Q: The target is a DUF433 domain-containing protein from Alphaproteobacteria, with this sequence: MRTFDRITQKPGIMGGKACIRGMRVTAAMVVNQIGAGRDIDEVLADYPYLEREDVLQALQYAAWLAEGKDLALAEEA

The starting design is an 85-residue minibinder: LKGMSDGEKAPVRKVLRKIIAVYENDVAALENEKAKPARKYRKQIKAGKPDSKEGRKLRNQVLAVMKKIDAVYDLIEERTMLIAQ

The predicted pose of the binder on its target:
Amino acid sequence: MRTFDRITQKPGIMGGKACIRGMRVTAAMVVNQIGAGRDIDEVLADYPYLEREDVLQALQYAAWLAEGKDLALAEEA
Amino acid sequence: LKGMSDGEKAPVRKVLRKIIAVYENDVAALENEKAKPARKYRKQIKAGKPDSKEGRKLRNQVLAVMKKIDAVYDLIEERTMLIAQ
Repeated sequence: MRTFDRITQKPGIMGGKACIRGMRVTAAMVVNQIGAGRDIDEVLADYPYLEREDVLQALQYAAWLAEGKDLALAEEA
Repeated sequence: LKGMSDGEKAPVRKVLRKIIAVYENDVAALENEKAKPARKYRKQIKAGKPDSKEGRKLRNQVLAVMKKIDAVYDLIEERTMLIAQ
């Protein structure tokens, strides 16, 4: 059973997107920073109220979502 | 927007989306205001000094702008909830 205790999601907050600890920072914002080539410390500079574990968990959360979608795509001819 | 037809809701939603777009521009301007102290704080991190006196000062400058951004998001989300009615 996967737990993402730092990932929160509420209707009406950031359009219902997954956010970090109820703050207006989406998991996608964090993941996109890493994908753009920034390291974790650079992400923490833009979002100083985040912790290293927030960034790591956002990446794990994104991987979890992608794994579910990848299972559907892995069924090819 | 309860009790309104789709034809009555459409112009109200259009106005609310315009108001939200103005606030989104305010967020973007505040994100630009945050950029300079964030770049300076990144330099402190790369120098191994994120918790130095200067590093903490820069971090607090970034946090102060983020507090302003949060207040604008409150306004955006209030209007977004009205659109959902």

How does it sit on the target?

A: The predictions give it no reliable placement, so its contacts are unknown. All structures here are computed, and every effect on binding is a prediction rather than a measurement. This design begins as the current lead, and each trial edits the current lead and is compared with it.

Q: Should E77V, in the binder's second helix, be avoided?

A: Yes, predicted binding drops. The edit trades a negatively charged side chain for a small, branched hydrophobic one. Neither version docks convincingly, so the loss cannot be traced to a contact.

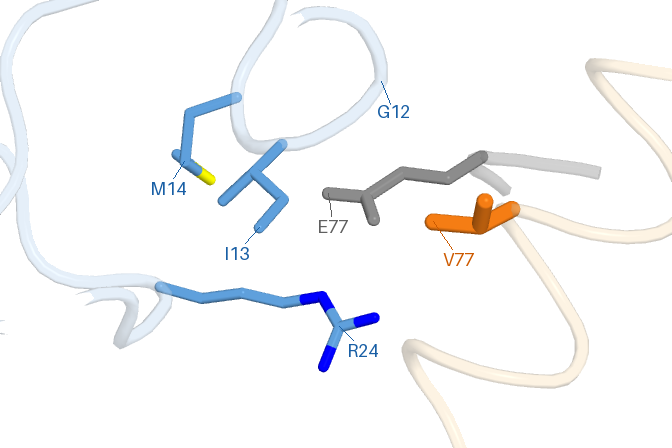
E77V is shown with the old side chain in gray, the new one in orange and target residues G12, I13, M14 and R24 in blue. Dashes in these pictures mark polar contacts in a single prediction; only those that persist from model to model count as bonds in the text.

Q: If L63E goes into the same helix, what happens to binding?

A: It is predicted to decrease. Glutamate puts a charge where leucine offers a nonpolar surface, but the binder's placement stays uncertain, and so does the cause.

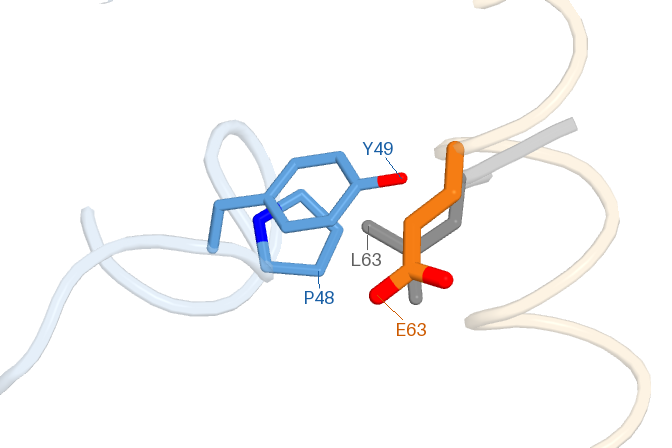
L63E is shown with target residues P48 and Y49.

Q: Can A38S+L63F, with an edit in each helix, out-bind the current lead?

A: No, it falls short in the predictions. Serine adds a hydroxyl and phenylalanine a bulky ring. There is still no dependable pose, and neither edit can be blamed separately.

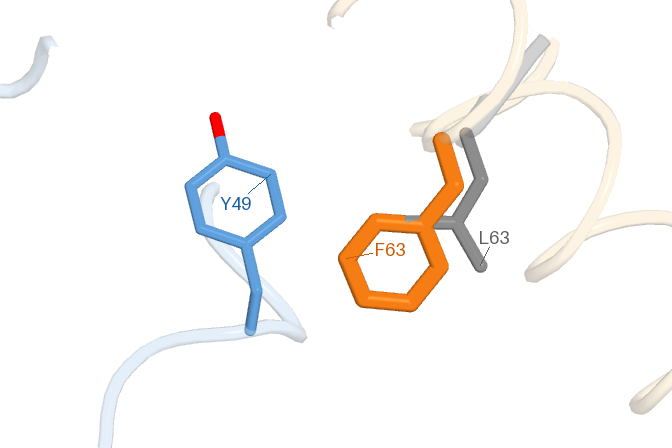
L63F is shown with target Y49, with the old binder laid onto the new pose.

Q: Should K34I, in the first helix, be avoided?

A: Yes, modelled binding weakens. A flexible, positive side chain becomes a stiffer hydrophobic one, with no trustworthy contacts to explain the result.

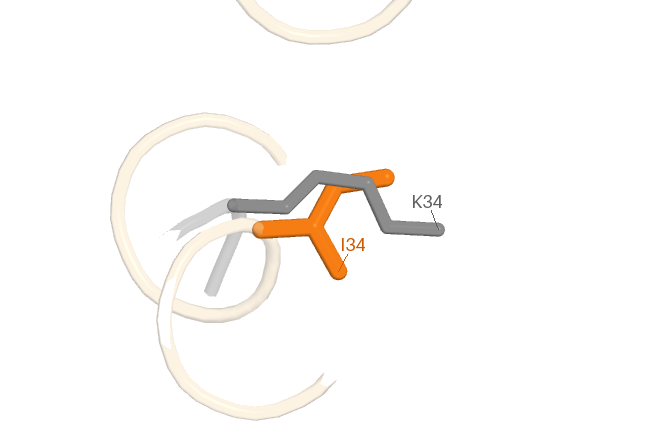
K34I is shown with the old binder laid onto the new pose and no target residue close enough to draw.

Q: What happens to binding with Y73P, in the second helix?

A: It is expected to decrease. Proline removes the aromatic ring and tends to disrupt helices. Either could matter, but the binder remains without a clear position.

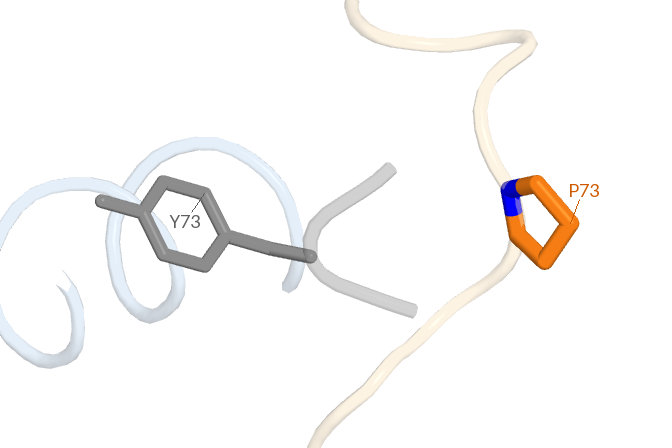
Y73P is shown with the old binder overlaid on the new pose and no target residue within drawing range.

Q: Can Y41R+E77Q out-bind the current lead?

A: No, it is predicted to fall short. The first helix gains a positive charge and the second loses a negative one. The docking is unresolved, and their effects cannot be separated.

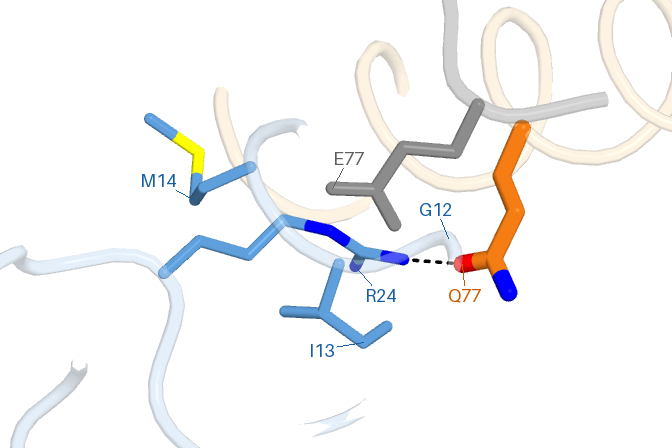
E77Q is shown with target residues G12, I13, M14 and R24.

Q: Is L63D an edit to avoid?

A: Yes, computed binding drops. Both acidic replacements fare worse than leucine, suggesting that binder position 63 is a poor place for negative charge, though no reliable pose shows why.

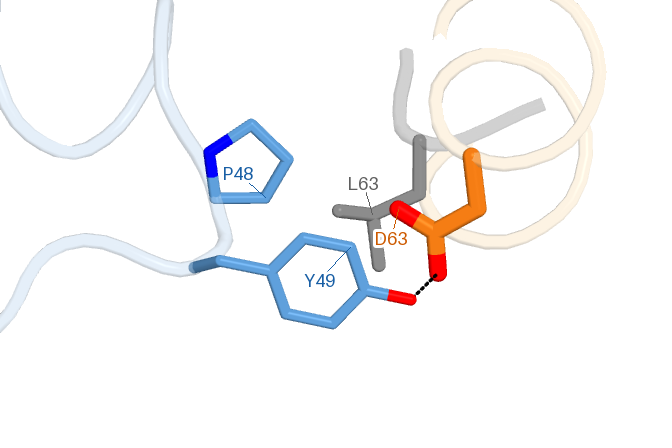
L63D is shown with target residues P48 and Y49.

Q: Suppose D70E goes into the second helix. What happens to binding?

A: Predicted binding decreases. The charge is unchanged and the side chain grows by one carbon. With the placement still unsettled, contacts offer no explanation.

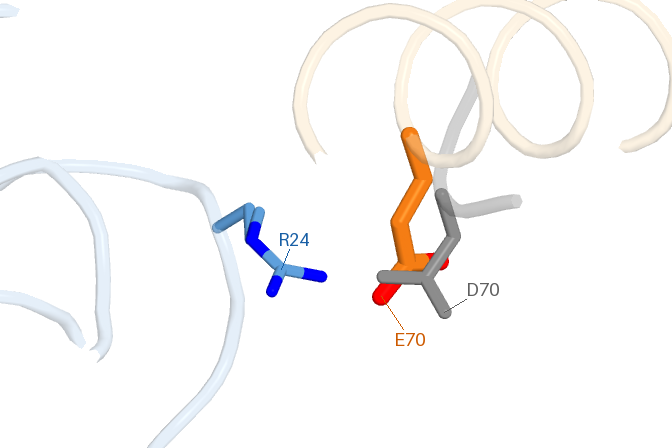
D70E is shown with target R24.

Q: Can D70I out-bind the current lead?

A: No, its modelled binding is weaker, again without a convincing pose. Aspartate outranks both a longer acid and a hydrophobic residue here, and the starting design remains the current lead.

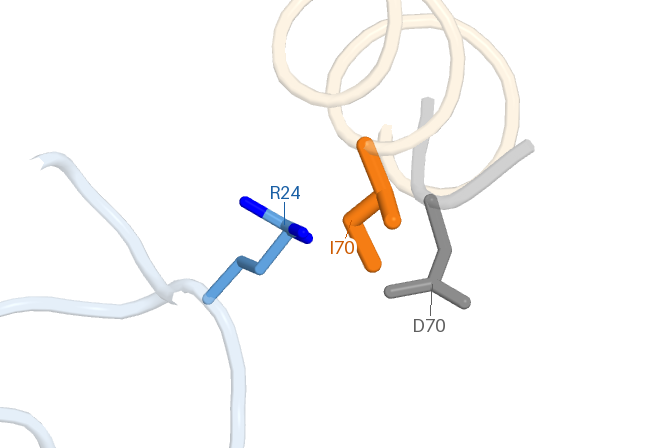
D70I is shown with target R24.

Q: Should E77D be avoided?

A: No, it greatly boosts predicted binding, and the variant becomes the current lead. The binder now takes a well-defined position. Its D77 rests against target loop residues G12 and I13, hydrogen-bonds to the backbone of target M14 and G15, and forms a salt bridge with target R24.

Aspartate carries glutamate's charge on a shorter arm. Since glutamate, valine and the glutamine-containing variant all fail to dock clearly, this loop probably needs a carboxylate held at just that distance from the helix.

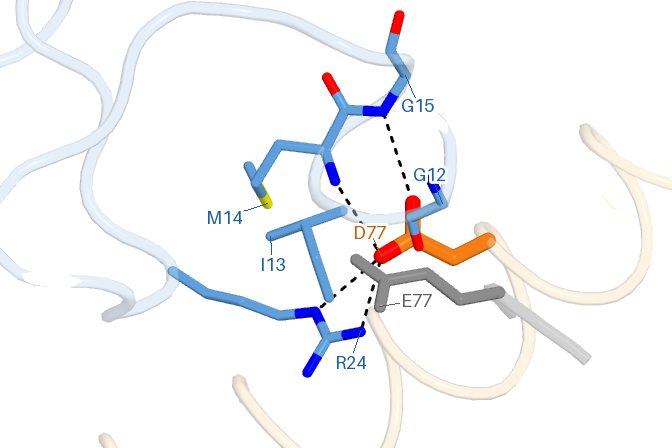
E77D is shown with target residues G12, I13, M14, G15 and R24.

Q: With D77 in the binder, what does K34R do to binding?

A: Binding is predicted to decrease, so lysine stays. Both side chains are positive, and both hydrogen-bond to the backbone of target D46. The contacts do not explain the difference.

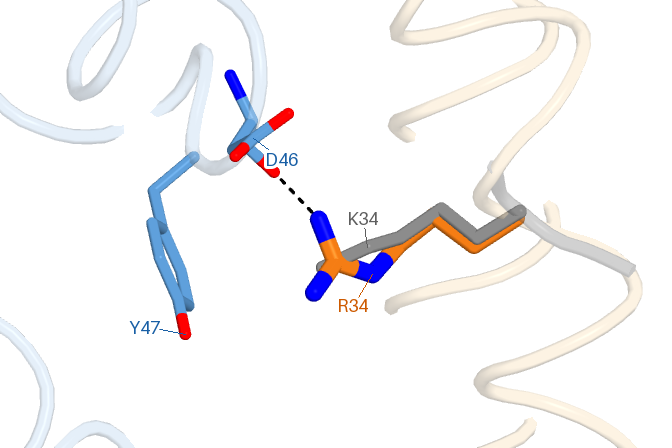
K34R is shown with target residues D46 and Y47.

Q: Can D74K, a charge reversal in the second helix, out-bind the current lead?

A: Yes, in the predictions it can, and it is carried forward. Binder D74 forms a salt bridge with target R24, whereas K74 lies against that arginine. Elsewhere, binder K46 gains contact with target E42.

Giving up a salt bridge for a like-charged neighbor would usually look costly. Lysine's long hydrocarbon stem may supply useful packing, and target R24 already has an acidic partner in binder D77, which could make the old bridge dispensable.

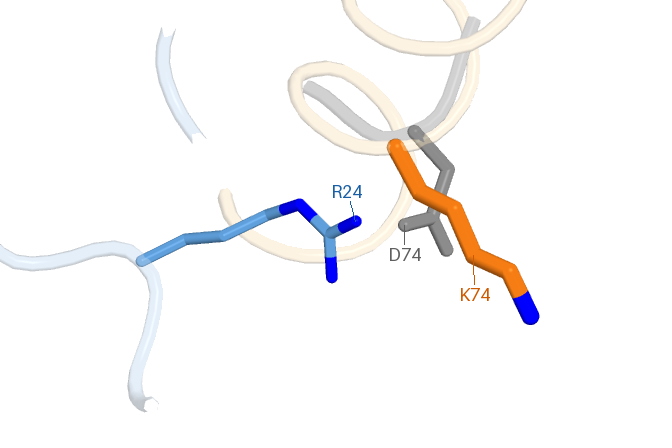
D74K is shown with target R24.

Q: Should R42P, in the first helix, be avoided?

A: Yes, predicted binding drops sharply. Binder R42 sits against target E42 and A45 and forms a salt bridge with target D46, although it is also near the target's positive R38. Proline keeps the packing but loses the bridge, and binder K46 loses contact with target E42. Proline also lacks the backbone NH that helices use for hydrogen bonding, so strain in the helix may account for much of the loss.

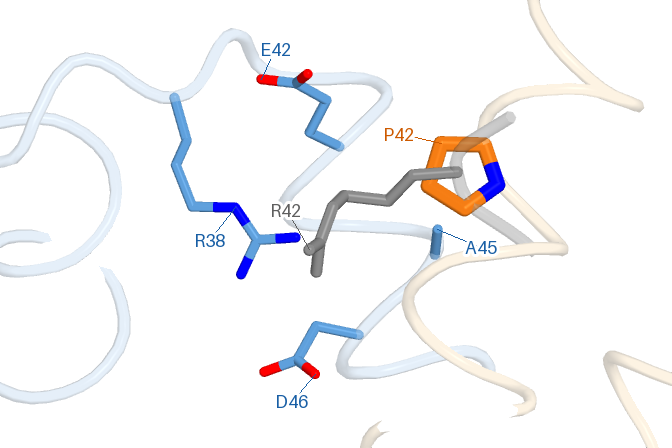
R42P is shown with target residues R38, E42, A45 and D46.

Q: What happens to binding if Y73F is introduced?

A: It stays about the same in the predictions, and the current lead keeps tyrosine. Either ring nestles against target M14, R24 and M29. Together with the poorer result for proline, this suggests that the ring matters while the hydroxyl adds little.

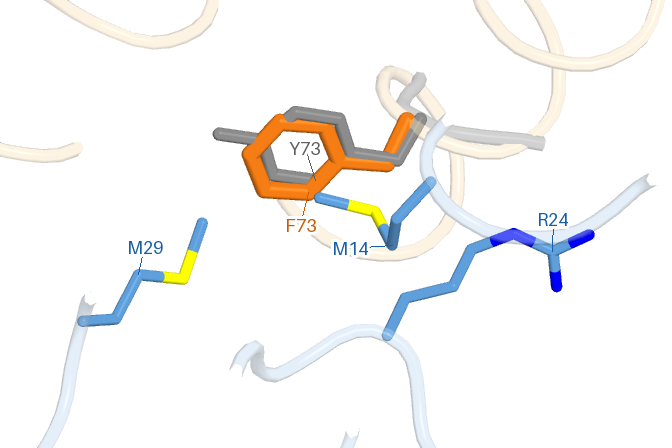
Y73F is shown with target residues M14, R24 and M29.

Q: Can M66L, in the second helix, out-bind the current lead?

A: Yes, it is predicted to, and it becomes the current lead. Methionine and leucine both press against target loop residues Y47 and Y49, but contacts change elsewhere. Binder K34 gains a salt bridge with target D46, and binder Y41 meets target P48. Binder R42 moves its salt bridge from target D46 to target E42 and leaves the vicinity of target R38, while binder K46 loses contact with target E42.

The shorter, branched leucine may seat the binder a little differently, giving the first helix better charge pairings.

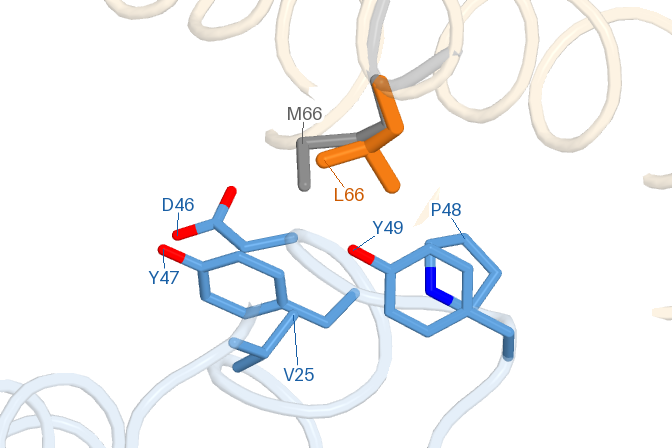
M66L is shown with target residues V25, D46, Y47, P48 and Y49.

Q: Should E31R, in the first helix, be avoided?

A: Yes, modelled binding falls steeply. Binder E31 only grazes target Y47, but with arginine the position has no lasting target contact and the binder shifts. So light a contact hardly explains so large a loss. Arginine's length or positive charge may disturb the wider arrangement.

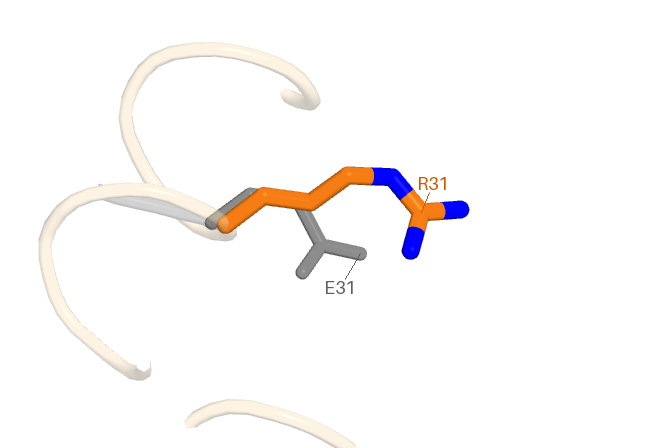
E31R is shown with the old binder laid onto the new pose and no target residue near enough to draw.

Q: What happens to binding with L66Y?

A: It is predicted to decrease greatly. Leucine touches target Y47 and Y49, while tyrosine keeps only Y49. Binder K34 gains a hydrogen bond to target Y49 but loses its salt bridge with target D46, and binder Y41 parts from target P48. The ring is probably too bulky for a space that accepts methionine and suits leucine better.

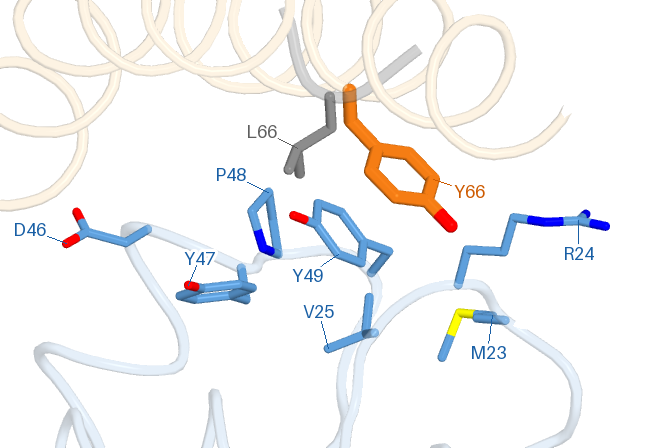
L66Y is shown with target residues M23, R24, V25, D46, Y47, P48 and Y49.

Q: Can A38K, in the first helix, out-bind the current lead?

A: No, it falls far short in the predictions. Binder A38 lies against target D46. Lysine keeps that contact, adds a salt bridge to it and reaches target A45, but also approaches the target's positive R38. Meanwhile, binder E31 ends up near the similarly negative target D46. Repulsion and crowding plausibly outweigh the added bridge.

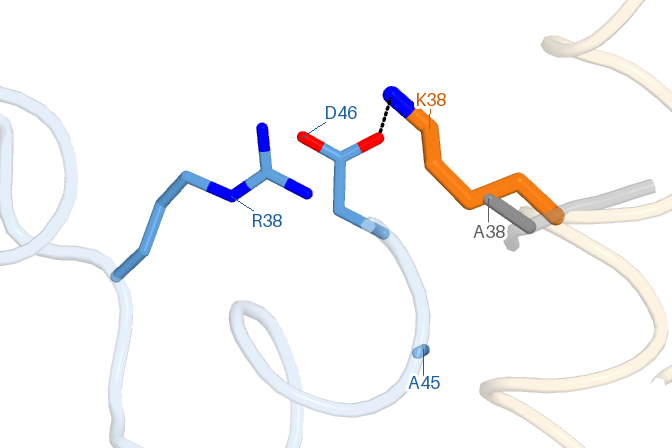
A38K is shown with target residues R38, A45 and D46.

Q: Should E31M+R42H, both in the first helix, be avoided?

A: No, the pair boosts predicted binding, and both edits are kept. Binder M31 brushes target Y47 as lightly as glutamate does. Binder H42 gives up arginine's salt bridge with target E42 but still touches that residue, and adds contact with target D41 and A45.

Histidine may fit this target helix more snugly, and methionine removes a negative charge from a binder helix that faces acidic residues. Neither edit appears alone, so the credit belongs to the pair.

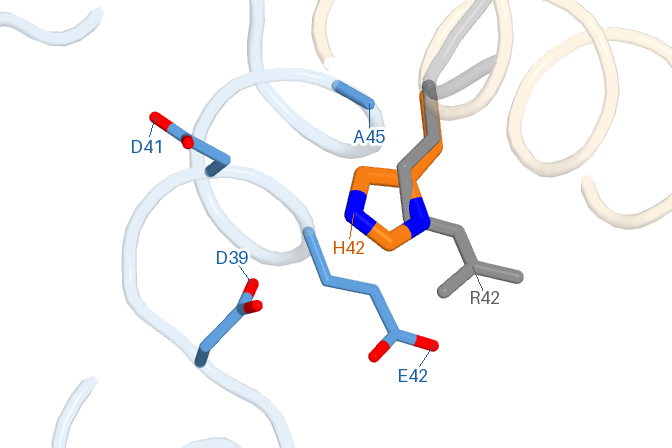
R42H is shown with target residues D39, D41, E42 and A45.

Q: Which design comes out best overall?

A: The one carrying E31M+R42H+M66L+D74K+E77D. It is predicted to bind far better than the starting design, and its interface is modelled with confidence. Its sequence is: LKGMSDGEKAPVRKVLRKIIAVYENDVAALMNEKAKPARKYHKQIKAGKPDSKEGRKLRNQVLAVLKKIDAVYKLIDERTMLIAQ

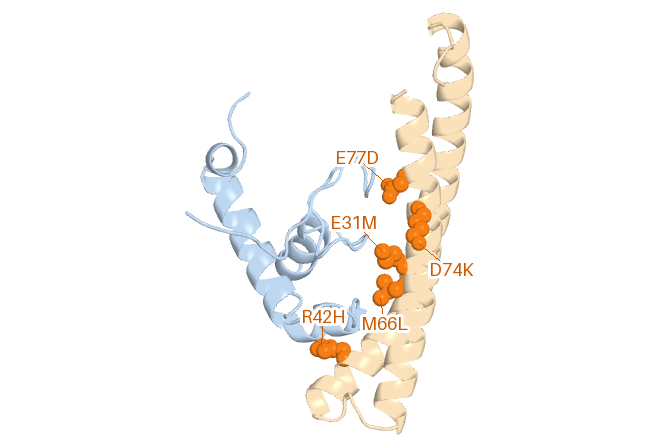
The whole final complex is shown with the target in pale blue, the binder in pale orange and the side chains that differ from the start as orange spheres.

Q: What does this target want from a binder?

A: Above all, the predictions favor aspartate at binder position 77, where it meets target G12 and I13, the backbone of M14 and the charge of R24. Nearby, they favor an aromatic ring at binder position 73, against target M14, R24 and M29, and lysine over aspartate at 74, despite its closeness to target R24. Binder M81 also touches target G12.

At the target's Y47 to Y49 loop, they favor medium-sized hydrophobic side chains, particularly leucine at binder position 66. Binder Y41, R59, V62 and L63 gather around target P48.

Along the target's acidic stretch, they favor lysine at binder position 34 and a small alanine at 38, both meeting target D46, and histidine at 42 in combination with methionine at 31. In the final model, binder I45 rests on target D41 and A45, and binder K46 forms salt bridges with target D39 and D41, though no trial tests either position.

The predictions argue against proline at binder positions 42 and 73, acids at 63, glutamate or isoleucine at 70, glutamate or valine at 77, and arginine or isoleucine at 34. Along with proline at 42, the heaviest predicted penalties come from arginine at 31, lysine at 38 and tyrosine at 66. On this surface, a side chain's fit appears to matter more than an extra salt bridge.